Side chains at the interface of a YCII-related domain

A tryptophan on a β-strand, offering both a broad ring and a hydrogen-bond donor, distinguishes this site on the YCII-related domain-containing protein from Cyanophyceae. The binder is a 90-residue minibinder. All structures and binding outcomes here are computational estimates, and none has been measured.

Target sequence: MAKLFAVVVATVPDYYDYKKQHPEHDQDQLAWFRQKHEQGILLCCGPFFPHDGTGLWVIQAENLEEAQEIVNSSPRVRDGMLADSARIVEWQVHIGRDRFIAE

Starting binder: SEEEVTDEELAEIDAEIEEEKDKIKAILKKFLGGLYNVEGLGVDAIEYFILAVEYDAKDGFSPEEIQAAVNEILALDKIIYDLLDLKKKR

Modelled complex:
Amino acid sequence: MAKLFAVVVATVPDYYDYKKQHPEHDQDQLAWFRQKHEQGILLCCGPFFPHDGTGLWVIQAENLEEAQEIVNSSPRVRDGMLADSARIVEWQVHIGRDRFIAE
Amino acid sequence: SEEEVTDEELAEIDAEIEEEKDKIKAILKKFLGGLYNVEGLGVDAIEYFILAVEYDAKDGFSPEEIQAAVNEILALDKIIYDLLDLKKKR
């Protein structure tokens, strides 16, 4: 049975310079987000405010190992652009599920 | 000193960056209304805001209008990257 995982991400300080050296990165990362969302794996994502390179991805996976593999497939992680402080934790939605999913 | 970027030239670059960010914020407000706080728009958030325009745009925008907005945001973001690079080279 698939579970939900909260992925708290942070980009590294040199992400700006990485994007300059890899001009296709924005399209690659956007394509990954779109694909995972269309597959039903990525339920939602967005930056925290104020915008400091941190954000939250909510994904579905069978267990933590699979969640880690999904996250590792992103261009940001594959290319070392997520900070070591990024965390993956199982997130159990006990109330408000219909507001989270239906809206 | 360095690379001939004066304090006055640095201030001009900062003003240009803010102008380009204001253009992005205007697009975001047009397509998303007040849904998101865009104050102090960070360069690292651009991918998420492109997704927001694609998935959460207000009713009444065609797919073509949405794509044009996404393309314009990406072009403005590129200008901001180039301006930030000028600051780093001073």

The binder's second helix lies across target L30, F33, C45, G46 and P47 and reaches that tryptophan, W57. Its third helix meets target Y16, D17, K19 and K20. Each trial modifies the template, meaning the best design so far, and is compared with it.

Problem 1. Is L51->F predicted to be tolerated without loss of affinity?

Solution. No, predicted affinity falls. The leucine, in the second helix, rests against target L30 and F33. Phenylalanine keeps F33 but leaves L30 for target H37 and C45, suggesting that a ring fits differently from the compact, branched leucine.

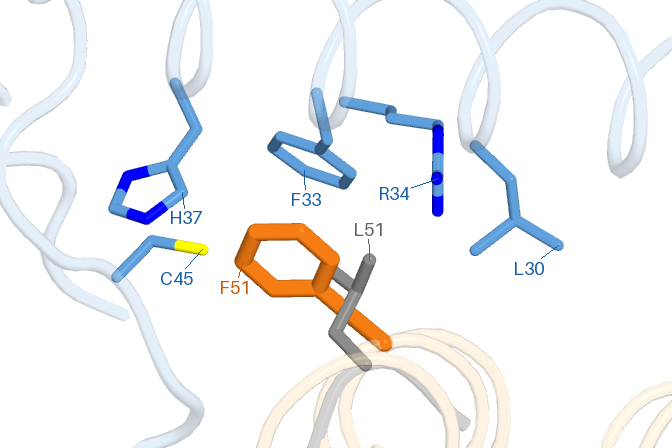
L51->F, with the old side chain gray, the new one orange, and target L30, F33, H37 and C45 blue. Each close-up shows one of several predicted models, with close polar atoms joined by dashes; the description keeps to bonds found in a majority of the models.

Problem 2. What affinity change is expected for E39->D/F49->M/L51->Y?

Solution. A decrease is expected. Binder Y51 also abandons target L30, M49 trades target H51 for P47, and loop residue D39 makes no lasting contact. The ring at 51 is a plausible cause, but its effect is not isolated.

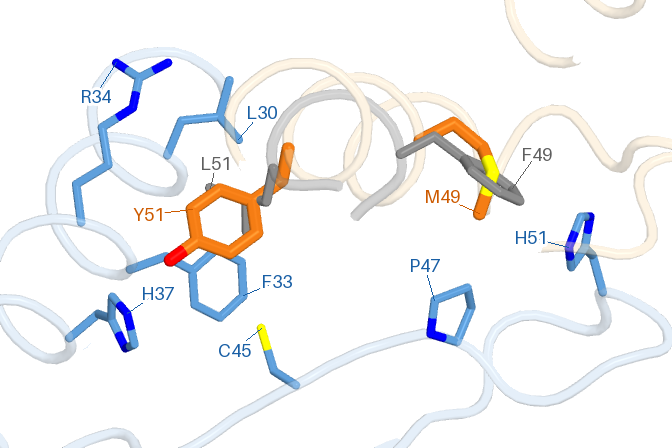
L51->Y and F49->M beside target L30, F33, C45, P47 and H51.

Problem 3. Is the G40->D variant modelled as tighter or looser than the template?

Solution. Tighter in the model, and D40 is carried forward. This loop position only grazes target H51 before and after, but the backbone of binder G42 gains a hydrogen bond to H51. Replacing a flexible glycine may steady the loop.

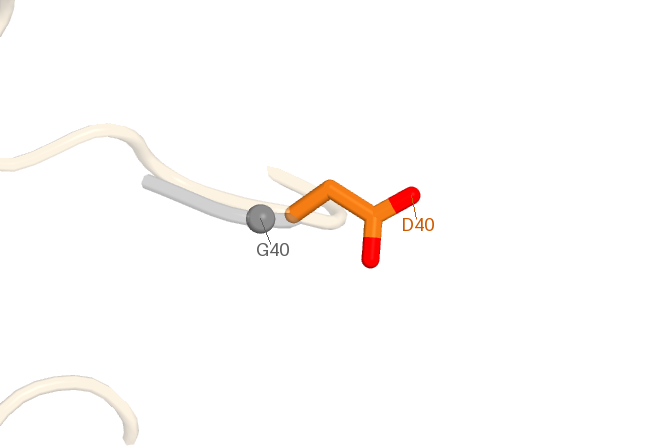
G40->D, with no target residue near enough to draw.

Problem 4. Is E47->S/L51->R/D82->W a predicted help, a hindrance, or neither?

Solution. A severe predicted hindrance. The binder can no longer be placed reliably, so its new contacts are unknown. The replacements remove the acids that pair binder 47 with target R76 and binder 82 with target K20, and put a charge where leucine meets a hydrophobic patch. Any of these could contribute.

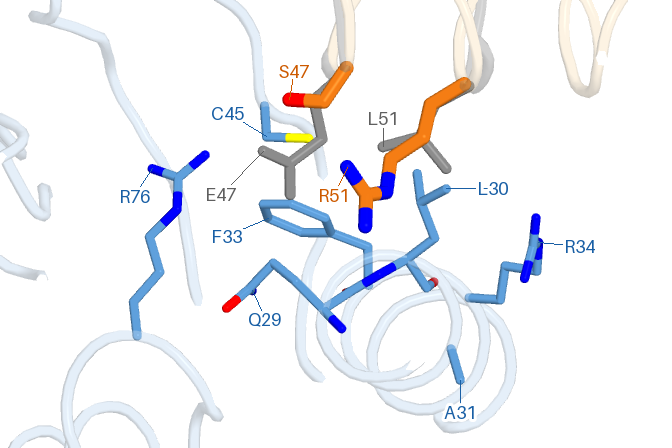
E47->S and L51->R overlaid on the template's pose, beside target L30, F33, R34 and R76.

Problem 5. Would ordering Y48->W be expected to give a better binder?

Solution. No, a worse one is expected. This second-helix tyrosine lies against target F33, C45, G46 and P47 and hydrogen-bonds to W57 and R76. Tryptophan adds packing against target V9 and W57 but makes neither bond. Extra surface apparently cannot replace the hydroxyl.

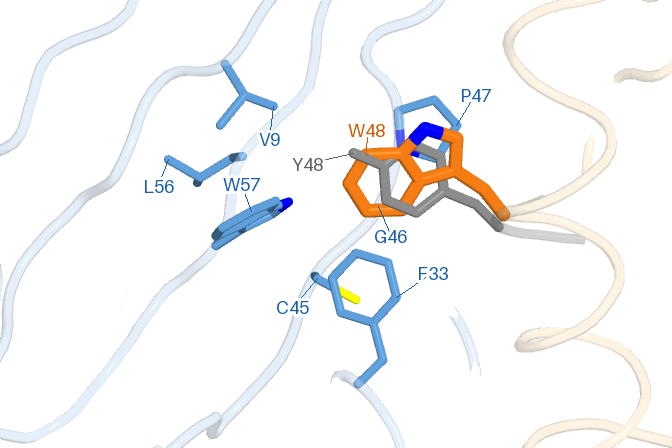
Y48->W among target V9, F33, C45, P47 and W57.

Problem 6. Suppose someone swaps in L51->W. Is that a predicted upgrade?

Solution. No, a large predicted downgrade. Tryptophan still touches target L30 and F33, but binder Y81 loses its hydrogen bond to target K19, and binder D82 its salt bridge to target K20. Touching L30 is thus insufficient, and bulk here may shift the whole binder.

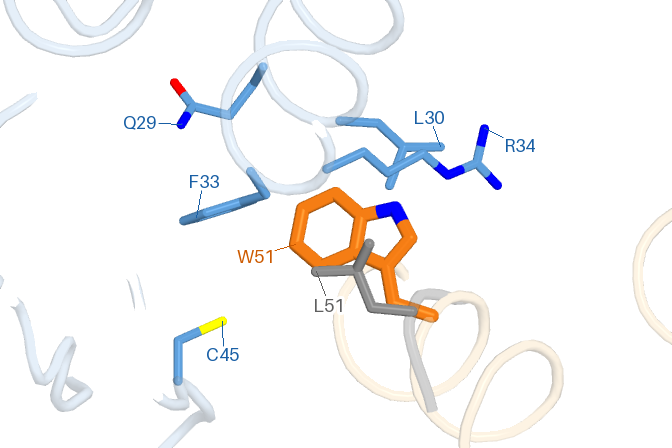
L51->W beside target L30, F33, R34 and C45.

Problem 7. Does the model tolerate Y48->H without loss of affinity?

Solution. No, modelled affinity drops. Histidine keeps the tyrosine's packing partners but bonds to neither target W57 nor R76. The shorter ring probably cannot reach where the hydroxyl does.

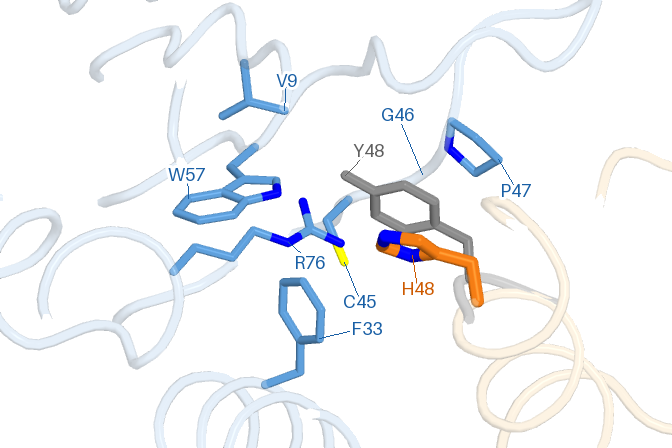
Y48->H among target F33, P47, W57 and R76.

Problem 8. What is the expected affinity change for F49->Y?

Solution. An increase is expected, and Y49 joins the template. Either ring at this second-helix position leans on target H51. Binder N37 loses contact with target F49, and binder Y48 its bond to target R76, while binder E47 no longer crowds the like-charged target D26. Reduced repulsion may help, but the contacts offer no clear explanation.

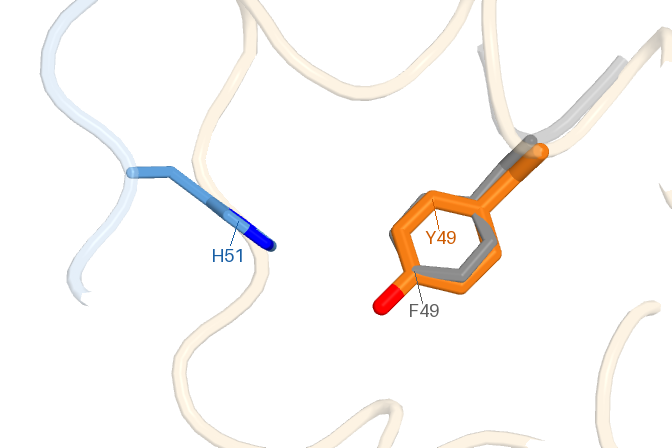
F49->Y beside target H51.

Problem 9. Relative to the template, is E47->D predicted to bind more tightly or more loosely?

Solution. More loosely, by prediction. The shorter acid, in the second helix, exchanges a salt bridge with target R76 for one with K19, touches L30 and sits near D26. Losing R76 while approaching another negative charge may outweigh the gains.

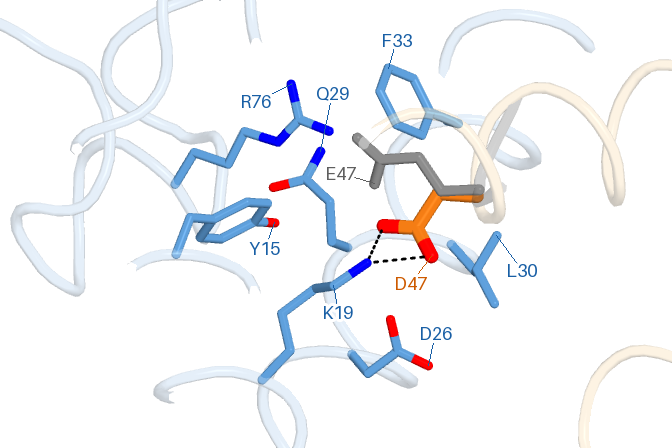
E47->D among target K19, D26, L30 and R76.

Problem 10. What is the computed verdict on L74->N: help, hindrance, or neither?

Solution. A hindrance to computed binding. This third-helix leucine only brushes target Q27 and L30, and asparagine holds no contact. Binder I50 also loses target L30, and binder Y81 its bond to target K19, so the leucine may support nearby interface residues.

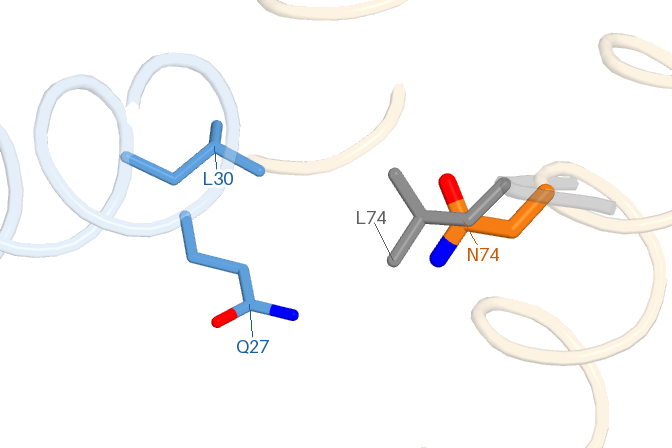
L74->N near target Q27 and L30.

Problem 11. Would E47->D/K78->N/K89->R give a better predicted binder?

Solution. Yes, a better predicted binder, and all three replacements are kept. Binder D47 now bridges both target K19 and R76 and touches L30, though it lies near D26. In the third helix, N78 hydrogen-bonds to target K20, where lysine has no stable contact, and position 89 stays unengaged. Binder Y48 regains its bond to target R76. Since E47->D alone does worse, its value apparently depends on one or both companions.

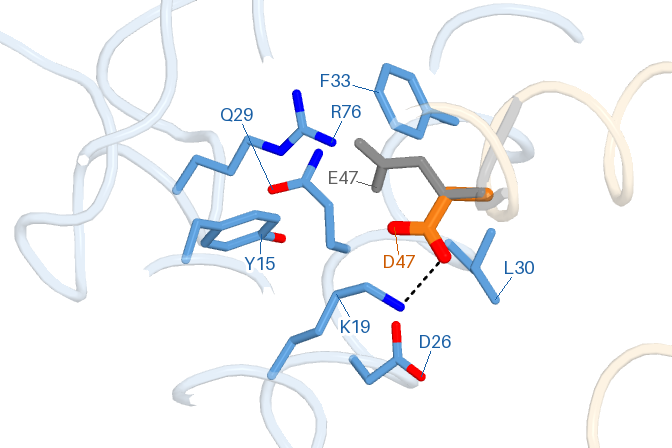
E47->D with target Y15, K19, D26, L30 and R76.

Problem 12. Suppose D44->N/A45->E/L51->F goes in. Is modelled binding upgraded?

Solution. No, modelled binding is sharply downgraded. Binder N44 gives up the aspartate's packing against target D52 and G53, although binder E45 bonds to their backbone. Binder F51 again leaves target L30, and binder G42 loses its bond to target H51. The blame cannot be apportioned.

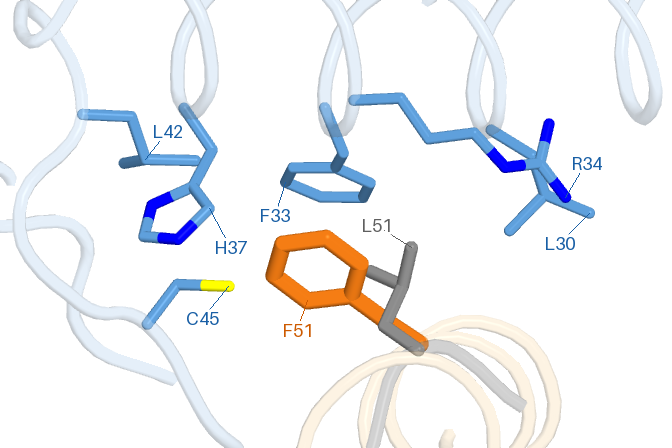
L51->F among target L30, F33, H37, L42 and C45.

Problem 13. Is G42->D/Y48->W/Y49->M tolerated without loss of predicted affinity?

Solution. No, predicted affinity falls steeply. Binder D42 lacks the glycine's backbone bond to target H51, W48 lacks the bonds to target W57 and R76, and M49 moves from target H51 to P47. Several anchors go together, so no single replacement can be blamed.

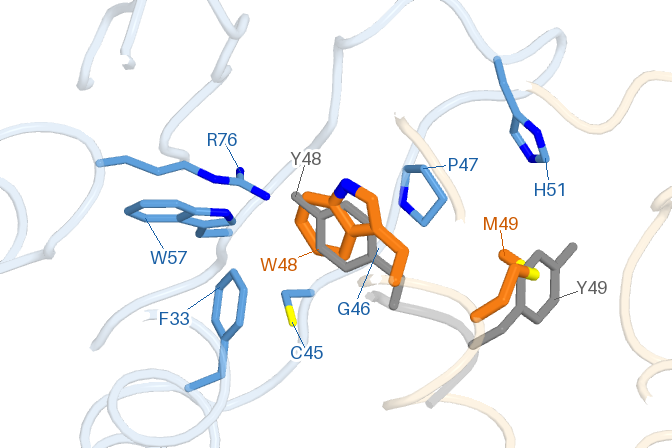
Y48->W and Y49->M beside target F33, P47, H51, W57 and R76.

Problem 14. How is affinity expected to change with D59->P?

Solution. It is expected to rise, and P59 enters the template. Neither residue at this loop position makes steady contact with the target, and binder Y48 loses its bond to target R76. The contacts do not explain the gain, though proline may stiffen the loop.

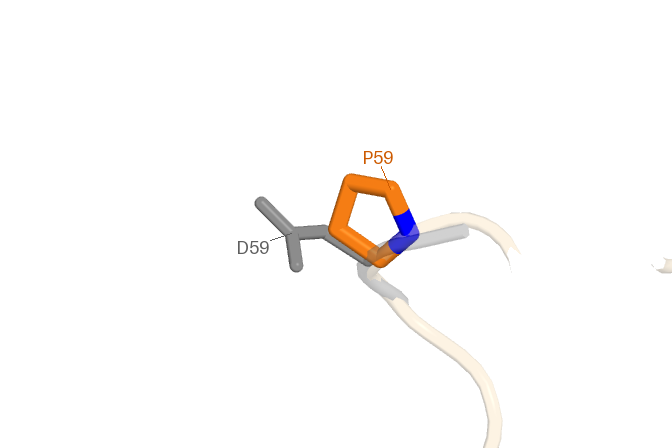
D59->P, with no target residue within drawing range.

Problem 15. On the present template, is L51->F modelled as tighter or looser?

Solution. Much looser in the model. The ring again forsakes target L30, keeping F33 and reaching H37, L42 and C45, while binder Y81 loses a hydrogen bond to target Q21. Reaching more neighbours does not seem to compensate for leucine's fit.

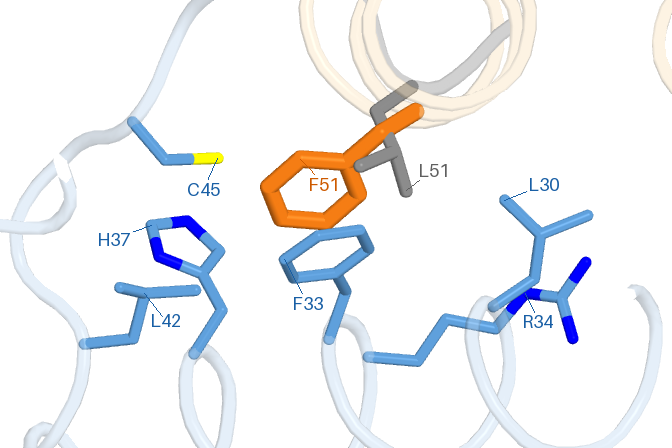
L51->F with target L30, F33, H37, L42 and C45.

Problem 16. Does K88->Y help predicted binding, hinder it, or neither?

Solution. It hinders predicted binding. This third-helix lysine forms a salt bridge with target D17, whereas tyrosine settles against Y16. Binder V43 loses its packing, and D77 its hydrogen bonds, with target Y16. The ring seems to cost a charge pair and disturb existing contacts.

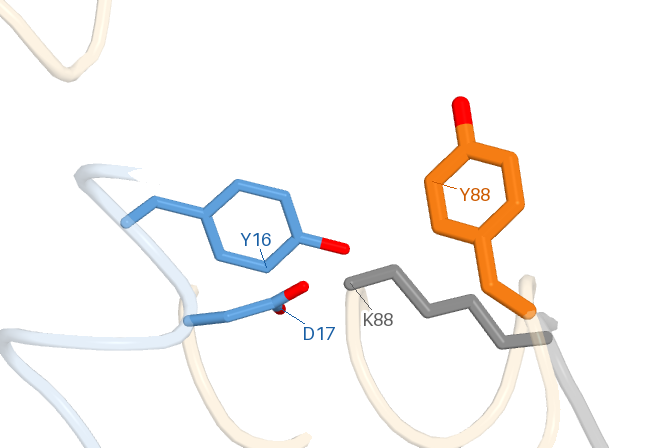
K88->Y beside target Y16 and D17.

Problem 17. Would ordering I50->V be expected to improve on the template?

Solution. No, a roughly equivalent binder is expected, and I50 stays. This second-helix isoleucine rests on target L30, while the smaller valine only skims L30 and R34. That packing appears to contribute little.

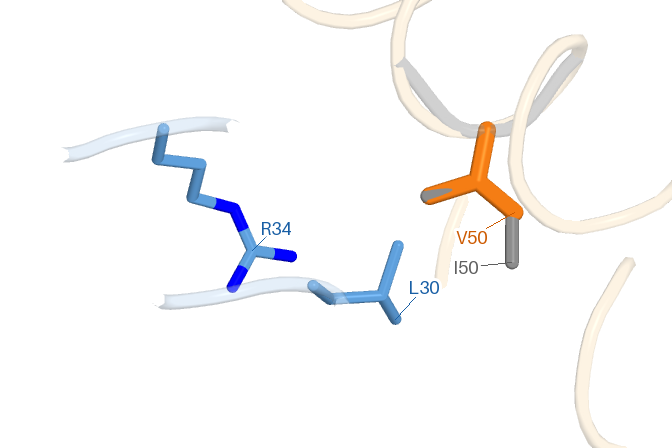
I50->V near target L30 and R34.

Problem 18. Suppose Y48->W is swapped into the present template. Is it a predicted upgrade?

Solution. No, a large predicted downgrade. Tryptophan presses against target W57 where tyrosine hydrogen-bonds to it, and binder D40, D44 and A45 lose contact with target F49, D52 and P47, respectively. This template's Y48 already lacks the bond to target R76, which points to the W57 bond and ring size as likely factors.

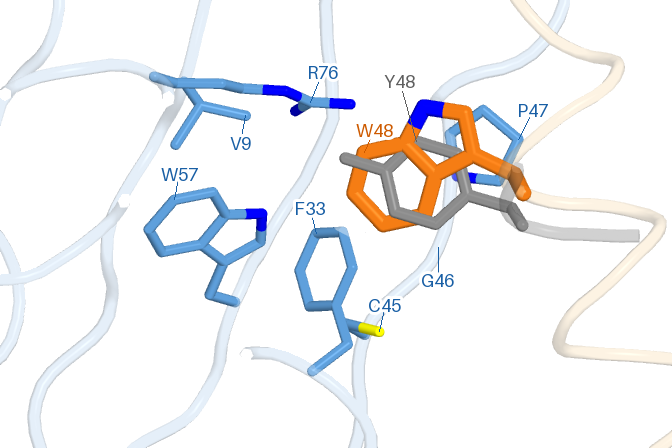
Y48->W among target F33, C45, P47, W57 and R76.

Problem 19. Is D40->N/D47->E/N78->Q tolerated without loss of computed affinity?

Solution. No, computed affinity declines. Binder N40 still touches target F49. Binder E47 keeps target R76 and gains F33 but loses K19 and L30, and binder Q78 lacks the bond to target K20. The shorter side chains may place their polar groups better, though the effects are not separated.

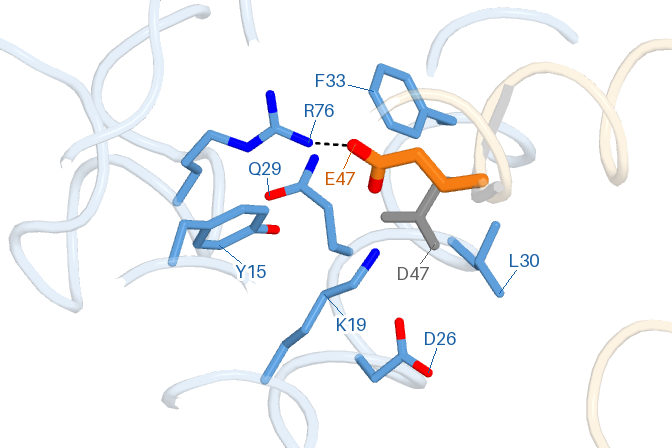
D47->E among target K19, D26, L30, F33 and R76.

The best design overall comes from trial 14. It carries G40->D/E47->D/F49->Y/D59->P/K78->N/K89->R and is predicted to bind far better than the starting design.

Final binder: SEEEVTDEELAEIDAEIEEEKDKIKAILKKFLGGLYNVEDLGVDAIDYYILAVEYDAKPGFSPEEIQAAVNEILALDNIIYDLLDLKKRR

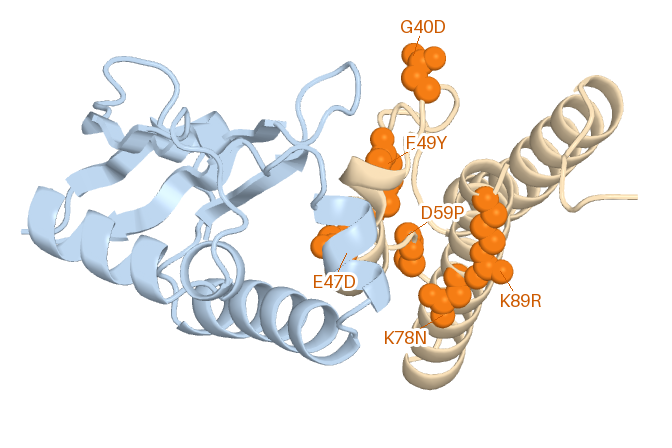
The final complex, with the target pale blue, the binder pale orange, and side chains that differ from the start as orange spheres.

The predictions favor a second helix that fits the hydrophobic patch without excess bulk. Binder 48 does best as tyrosine, with its ring against target F33, C45, G46 and P47 and a hydrogen bond to W57. Binder 51 does best as leucine, against target L30 and F33. Tyrosine at binder 49 suits target H51, while binder 50 accepts isoleucine or valine.

Around that core, the predictions favor matched polar partners: binder D47 with target K19 and R76, binder N78 with target K20, binder K88 with target D17, and the backbone of binder G42 with target H51. Binder D47 is favored only as tested alongside N78 and R89. The binder's D40, P59 and hydrophobic L74 are preferred despite little or no direct contact. The models argue against aromatic rings at binder 51, tryptophan or histidine at 48, asparagine at 74, and exchanging the charge at 88 for tyrosine.